An arginine on a helix of the target, just past a short loop, lies among several heavy-chain residues of the starting antibody Fv. The target is a bacterial four helix bundle protein. All structures and changes in binding described here are computed, and none is measured.

Target sequence: MARLVVLQIATHTAAAVAAARLVHPVFAKQLVRSSSSVALNIAEGTGRFGRDRLQHYRIAYGSCQEAKTTVEILVLSGHLDRETGRQWWADLHRIGGLLWGLMKSLQ

Starting design: VH: EVQLVQSGAEVKKPGESLNISCKASGYSFTDYYIAWVRQLPGKGLEWMGIIDPRNSNTRYSPSFQGQVTISADKSISTAYLQWRSLKASDSAVYYCAREGTFWPQLDLWGRGTLVTVSS VL: QSVLTQPPSVSGAPGQRVTISCAGSSSKIGAGGYVYWYQQLPGTAPKLLIYGNSLRPSGVPDRFSGSKSGTSASLAITGLQAEDEADYYCQSNENRLSSDIVFGTGTKVTVL

Numbering runs sequentially along each chain, not by an antibody scheme. That arginine is target R82, and it meets heavy T30, Y33, D52 and T101. Nearby, target E83 pairs with heavy R59, and target R86 with heavy E99. Heavy F102 and W103 in CDR-H3 lie against target W89, while the light chain reaches target H93 and R94.

Predicted binding to the target under heavy D52Y is severely impaired. Heavy D52, in CDR-H2, rests against target R82 and forms a salt bridge with it. The mutant cannot be placed on the target with confidence, so its contacts are unknown. Tyrosine removes the negative charge and adds a bulky ring, and either could be the cause. The starting design stays.

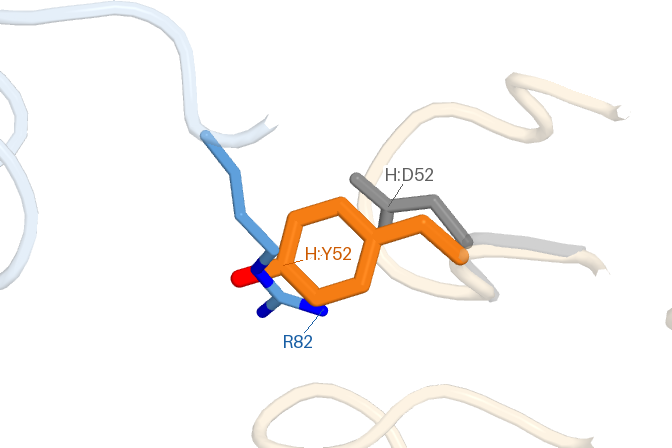
Heavy D52Y overlaid on the earlier pose beside target R82, with the old side chain gray, the new one orange and target residues blue. Here and below, any dashes link polar atoms that lie close in one sampled model; the description keeps to bonds found in a majority of the models.

Status of heavy R59N with light L97Y: predicted affinity is greatly diminished versus the best design so far. Heavy R59, in CDR-H2, makes a salt bridge with target E83, whereas light L97, in CDR-L3, has no consistent contact. No reliable complex emerges for the mutant. Losing the salt bridge is a plausible cost, but the larger light-chain residue could also interfere, and the pair does not separate these effects.

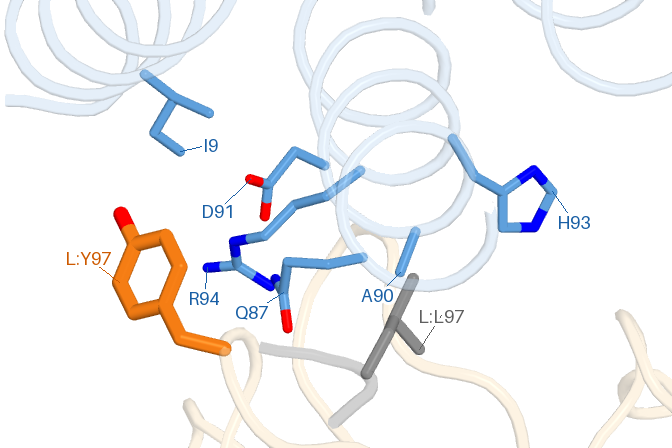
Light L97Y overlaid on the earlier pose, with target residues including A90, D91, H93 and R94.

Light G32F strengthens modelled binding to the target. The glycine, in CDR-L1, only grazes target R94 and G97. Phenylalanine lies against R94, and elsewhere heavy F102 picks up contact with target G85. An arginine has a long hydrocarbon stem and a flat head, both reasonable partners for a ring, so the gain probably comes from covering surface that glycine leaves bare. This mutant becomes the best design so far.

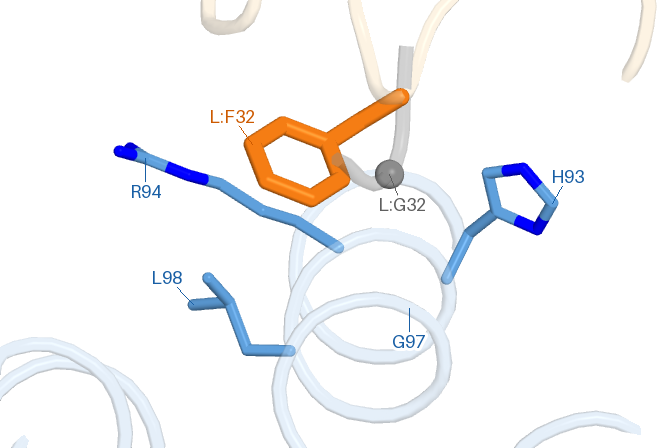
Light G32F with target H93, R94, G97 and L98.

With heavy Y32F, this binder is expected to grip the target about the same. This CDR-H1 residue is at the fringe of target R82 both as tyrosine and as phenylalanine. The hydroxyl appears to contribute little at the interface, and the mutation is not carried forward.

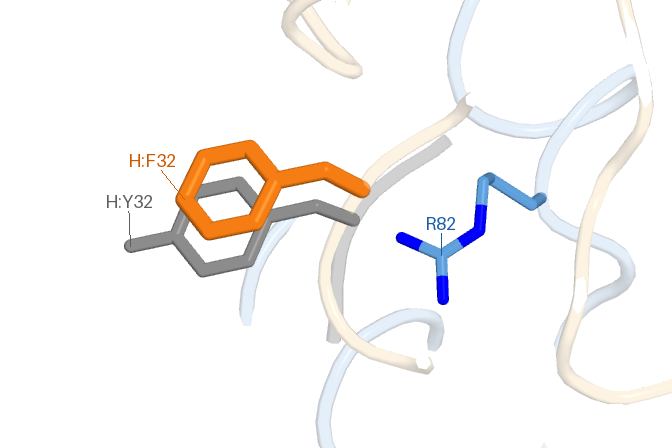
Heavy Y32F beside target R82.

If heavy Y33Q is introduced, the computed verdict for binding is a large impairment. Heavy Y33, also in CDR-H1, lies against target R82 and R86 and hydrogen-bonds to E83. With glutamine, the position of the antibody on the target becomes uncertain. Glutamine can still form hydrogen bonds but has no broad, flat face to offer the arginines, which suggests that the ring is the important part. Tyrosine stays.

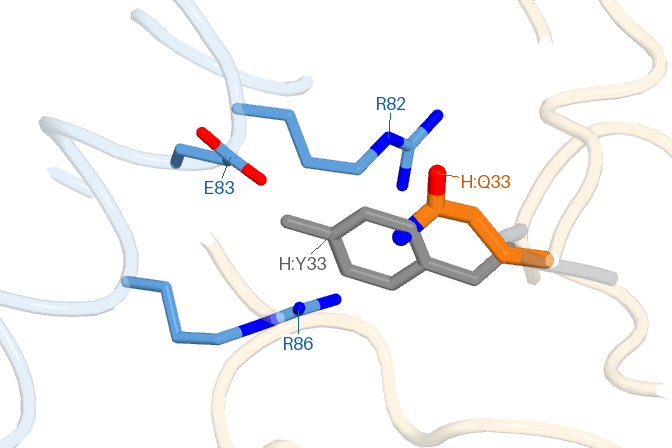
Heavy Y33Q with target R82, E83 and R86.

Computed binding under heavy D52N is badly impaired. Asparagine has nearly the shape of aspartate but no charge, and it keeps neither the salt bridge to target R82 nor any other lasting contact. The antibody shifts: heavy T30 and D31 lose their backbone hydrogen bonds to R82, and heavy Y33 leaves target R86. Heavy E99 now pairs with R82, and heavy F102 gains contact with target V71 and a backbone hydrogen bond to R86, but these do not compensate. Since both tyrosine and this close mimic fare poorly, the negative charge at heavy 52 seems to be what holds R82 in place.

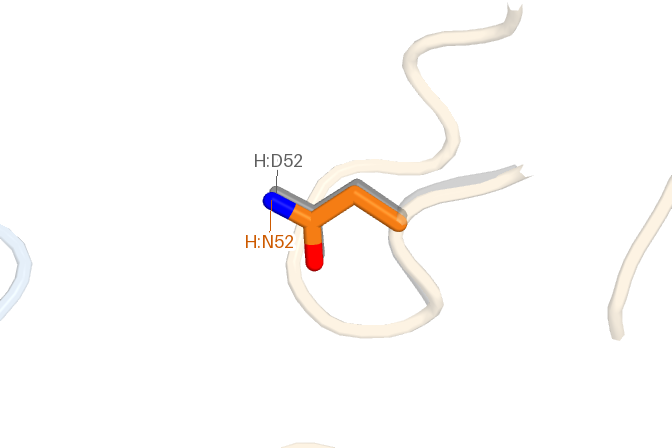
Heavy D52N with the old binder overlaid on the new pose, where no target residue is near enough to be drawn.

Status of heavy F102S with light S99G: modelled affinity falls far below that of the best design so far. Heavy F102 sits against target E72, V75, G85, R86 and W89, and light S99, in CDR-L3, against R86. The mutant binds in a different orientation, with the new serine just brushing target V75, G78, L80 and R82, and the new glycine R82 and E83. Stripping a ring from a largely nonpolar patch is a likely cost, although the glycine may share the blame.

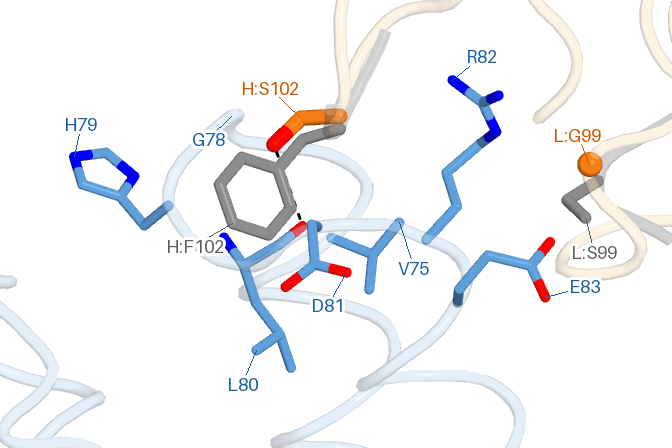
Heavy F102S and light S99G, with the old binder overlaid on the new pose, near target V75, G78, L80, R82 and E83.

Heavy T30Q with heavy F102H sharply weakens predicted binding. Heavy T30, in CDR-H1, bonds to target R82 through its backbone, which glutamine could in principle also do. Histidine keeps a ring at heavy 102, but a smaller and more polar one, perhaps less suited to target V75 and W89. That makes it the likelier culprit, though the mutant has no dependable structure and neither mutation is isolated.

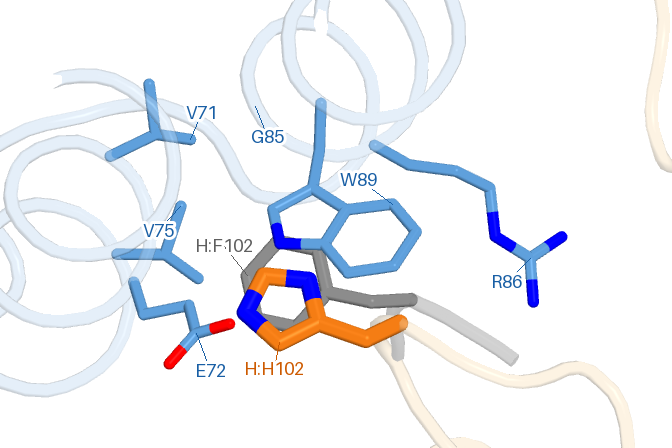
Heavy F102H overlaid on the earlier pose, with target V71, E72, V75, G85, R86 and W89.

With heavy R59I and heavy F102L, this binder is predicted to grip the target far worse. Heavy R59 had paired with target E83, despite the like charge of R86 nearby. The antibody now moves to the start of the target chain, where the isoleucine touches M1 and the leucine lies against L7, Q8 and T11, with a backbone hydrogen bond to Q8. Leucine preserves nonpolar character, yet with the salt bridge and the ring both gone, the original site is abandoned. The share of each mutation is unknown.

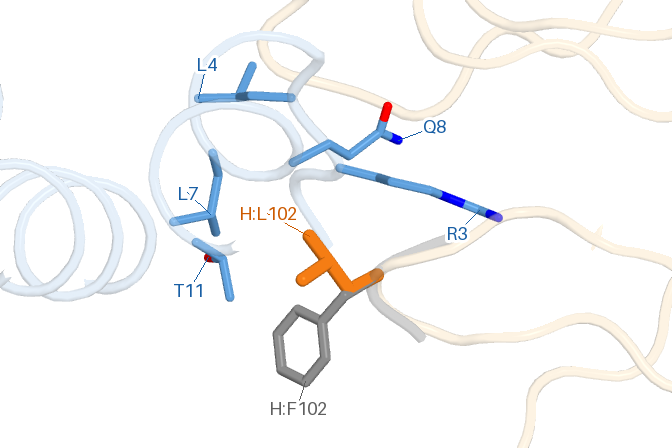
Heavy F102L, with the old binder overlaid on the new pose, near target R3, L4, L7, Q8 and T11.

If light S99H is introduced, the expected verdict is a severe impairment of binding. The small serine fits against target R86, which is also engaged by heavy E99 and the backbone of heavy G100 and T101. The histidine mutant yields no trustworthy placement. There may simply be too little room for a ring beside this closely surrounded arginine, and serine stays.

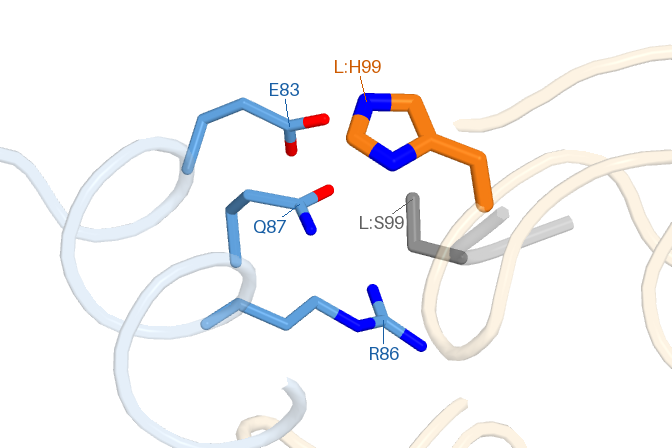
Light S99H with target E83, R86 and Q87.

Modelled binding under heavy R54T is greatly impaired. This CDR-H2 arginine lies close to target R82, so removing it might seem to relieve repulsion. However, it also hydrogen-bonds to the backbone of target V75, which threonine is probably too short to reach. The mutant does not settle convincingly on the target, suggesting that the arginine contributes more than its like charge costs.

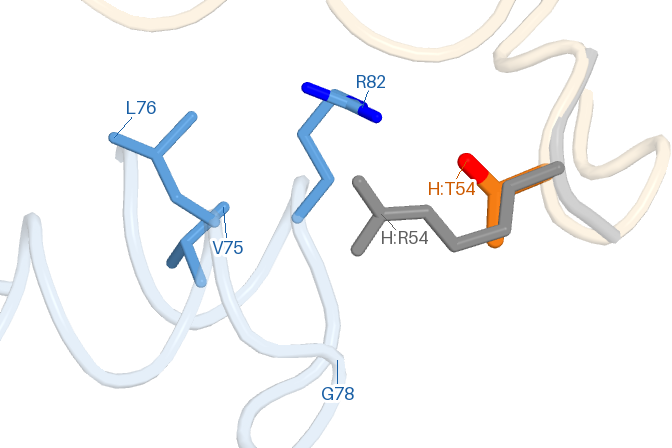
Heavy R54T overlaid on the earlier pose, with target V75, L76, G78 and R82.

Status of heavy Y33F with heavy N57R: predicted affinity is improved over the best design so far. Phenylalanine gives up the hydrogen bond to target E83 but stays against R82 and R86, consistent with the earlier inference about the ring. In CDR-H2, heavy N57 hardly reached target D81, a loop residue, whereas arginine lies along it and forms a salt bridge. Heavy N55 gains a hydrogen bond to D81, and heavy R59 fits against E83. On the other side of the balance, heavy D52 comes near the like charge of D81 and light Y34 loses its packing with target H93. The new salt bridge is an attractive explanation, but neither mutation is tested alone. Both are carried forward.

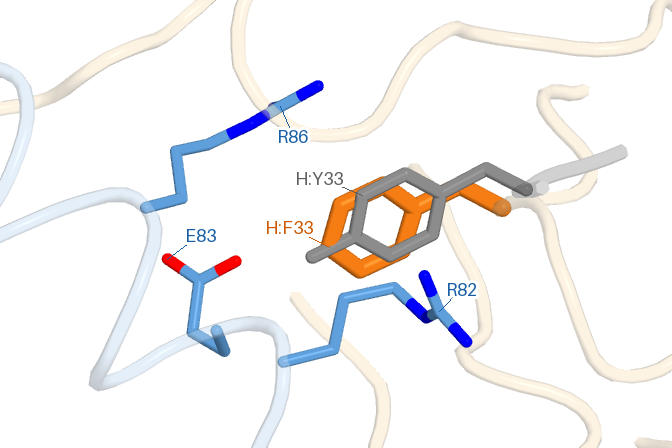
Heavy Y33F with target R82, E83 and R86.

Heavy T30A leaves computed binding essentially unchanged. The hydrogen bond to target R82 comes from the backbone, and alanine keeps it, so the threonine side chain seems dispensable. The best design so far retains threonine.

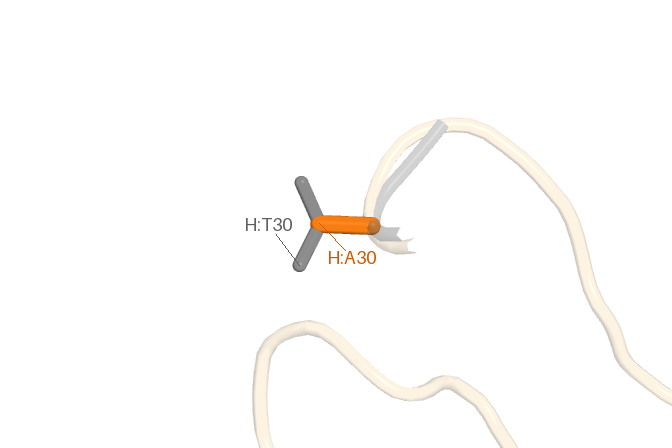
Heavy T30A, with no target residue near enough to be drawn.

With heavy W103Y, this binder is expected to grip the target better. Tryptophan spans target W89 and H93, while tyrosine contacts only W89. Light Y34 regains its packing with H93, and light R96 comes near the like charge of target R94. The smaller ring may let the light chain settle against H93, although the contacts alone do not clearly explain the gain. This mutant becomes the best design so far.

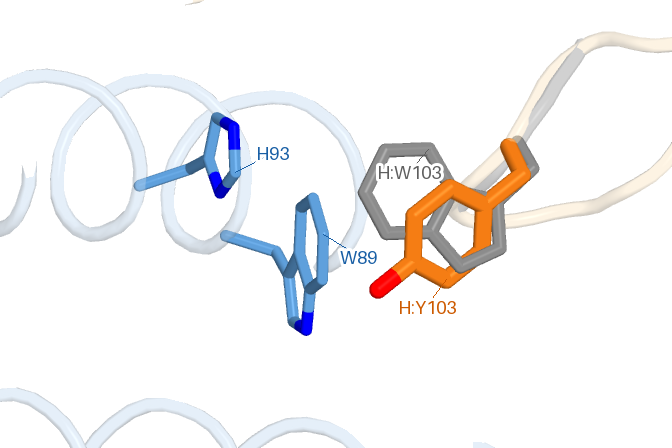
Heavy W103Y with target W89 and H93.

If heavy D31R and heavy F102K are introduced, the predicted verdict is a large impairment. Heavy D31, in CDR-H1, makes a backbone hydrogen bond to target R82, and heavy F102 by now covers V71 as well as E72, V75, G85, R86 and W89. No credible arrangement is found for the mutant. Both mutations bring positive charge toward target arginines, and lysine also replaces a ring on nonpolar surface, so either or both could be responsible.

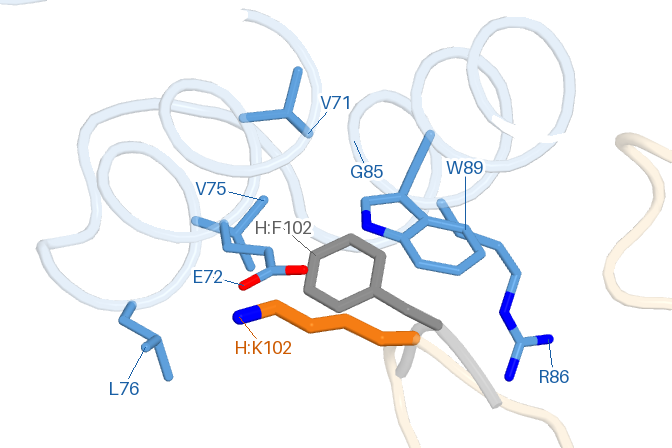
Heavy F102K overlaid on the earlier pose, with target residues including V71, E72, V75, R86 and W89.

Predicted binding under heavy N55H is impaired. The CDR-H2 asparagine hydrogen-bonds to target D81, whereas histidine merely rests against it. Neighbouring heavy R54 also loses its hydrogen bonds to the backbone of target V75 and L80. A small polar side chain seems to suit this spot, both bonding to D81 and helping to position R54. Asparagine stays.

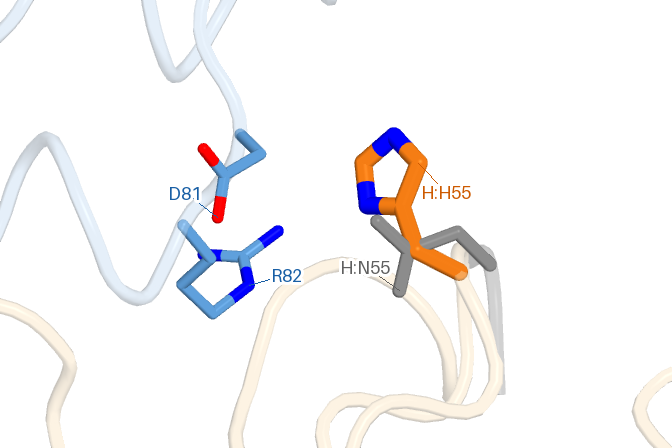
Heavy N55H with target D81 and R82.

Status of heavy N55V with light F32V: computed affinity is diminished versus the best design so far. Valine at heavy 55 cannot hydrogen-bond through its side chain and loses regular contact with the target, while heavy R54 again lets go of the target L80 backbone. Light F32 has by now come to lie against target G97 and L98, with a backbone hydrogen bond to H93. Valine there touches R94 and G97 but lacks that bond and the L98 contact. Either loss could explain the decline, and neither mutation is kept.

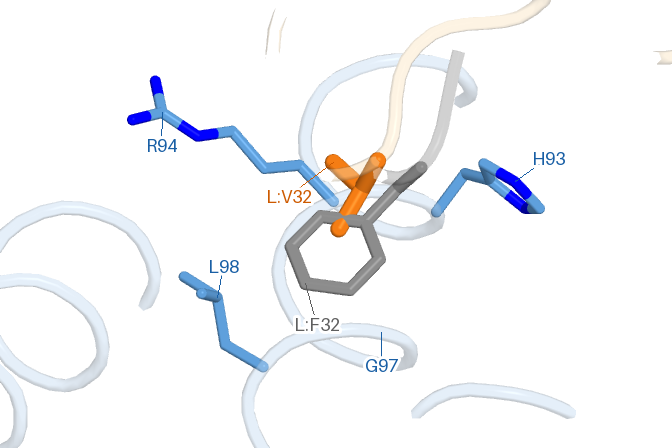
Light F32V with target H93, R94, G97 and L98.

The best design overall carries light G32F and heavy Y33F, N57R and W103Y. It is predicted to bind far better than the starting design, with a confidently modelled interface.

Final design: VH: EVQLVQSGAEVKKPGESLNISCKASGYSFTDYFIAWVRQLPGKGLEWMGIIDPRNSRTRYSPSFQGQVTISADKSISTAYLQWRSLKASDSAVYYCAREGTFYPQLDLWGRGTLVTVSS VL: QSVLTQPPSVSGAPGQRVTISCAGSSSKIGAFGYVYWYQQLPGTAPKLLIYGNSLRPSGVPDRFSGSKSGTSASLAITGLQAEDEADYYCQSNENRLSSDIVFGTGTKVTVL

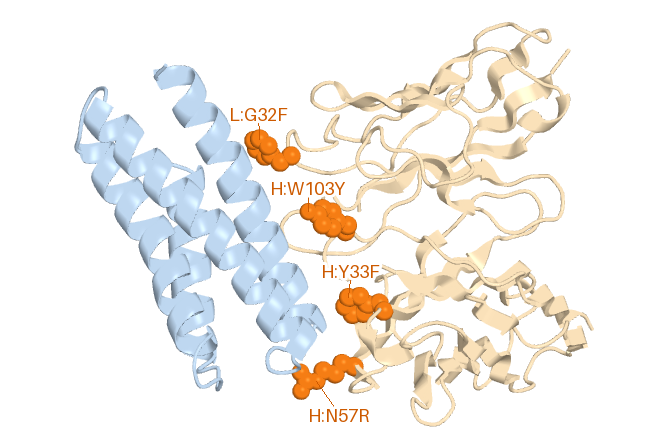
The whole final complex, with the target pale blue, the binder pale orange and side chains that differ from the start as orange spheres.

Against this target, the predictions favor a binder built around R82 and R86. These target arginines are met by acids at heavy 52 and 99, an aromatic ring at heavy 33 that can do without its hydroxyl, and backbone hydrogen bonds from CDR-H1 and CDR-H3. Target D81 and E83 are matched by arginines at heavy 57 and 59, though neither is tested alone, and D81 also by asparagine at heavy 55. Heavy 54 is best left as arginine, reaching the target backbone at V75 and L80.

On the surface around target V75 and W89, the predictions favor phenylalanine at heavy 102, with the caveat that every replacement comes with a second mutation, and tyrosine over tryptophan at heavy 103. Phenylalanine at light 32 extends the interface toward target G97 and L98. Heavy 30 and 32 tolerate the modest changes tried. The changes to avoid are removing the charge at heavy 52 or the ring at heavy 33, shortening heavy 54, giving up the hydrogen bond from heavy 55, and putting a bulky residue at light 99 beside target R86.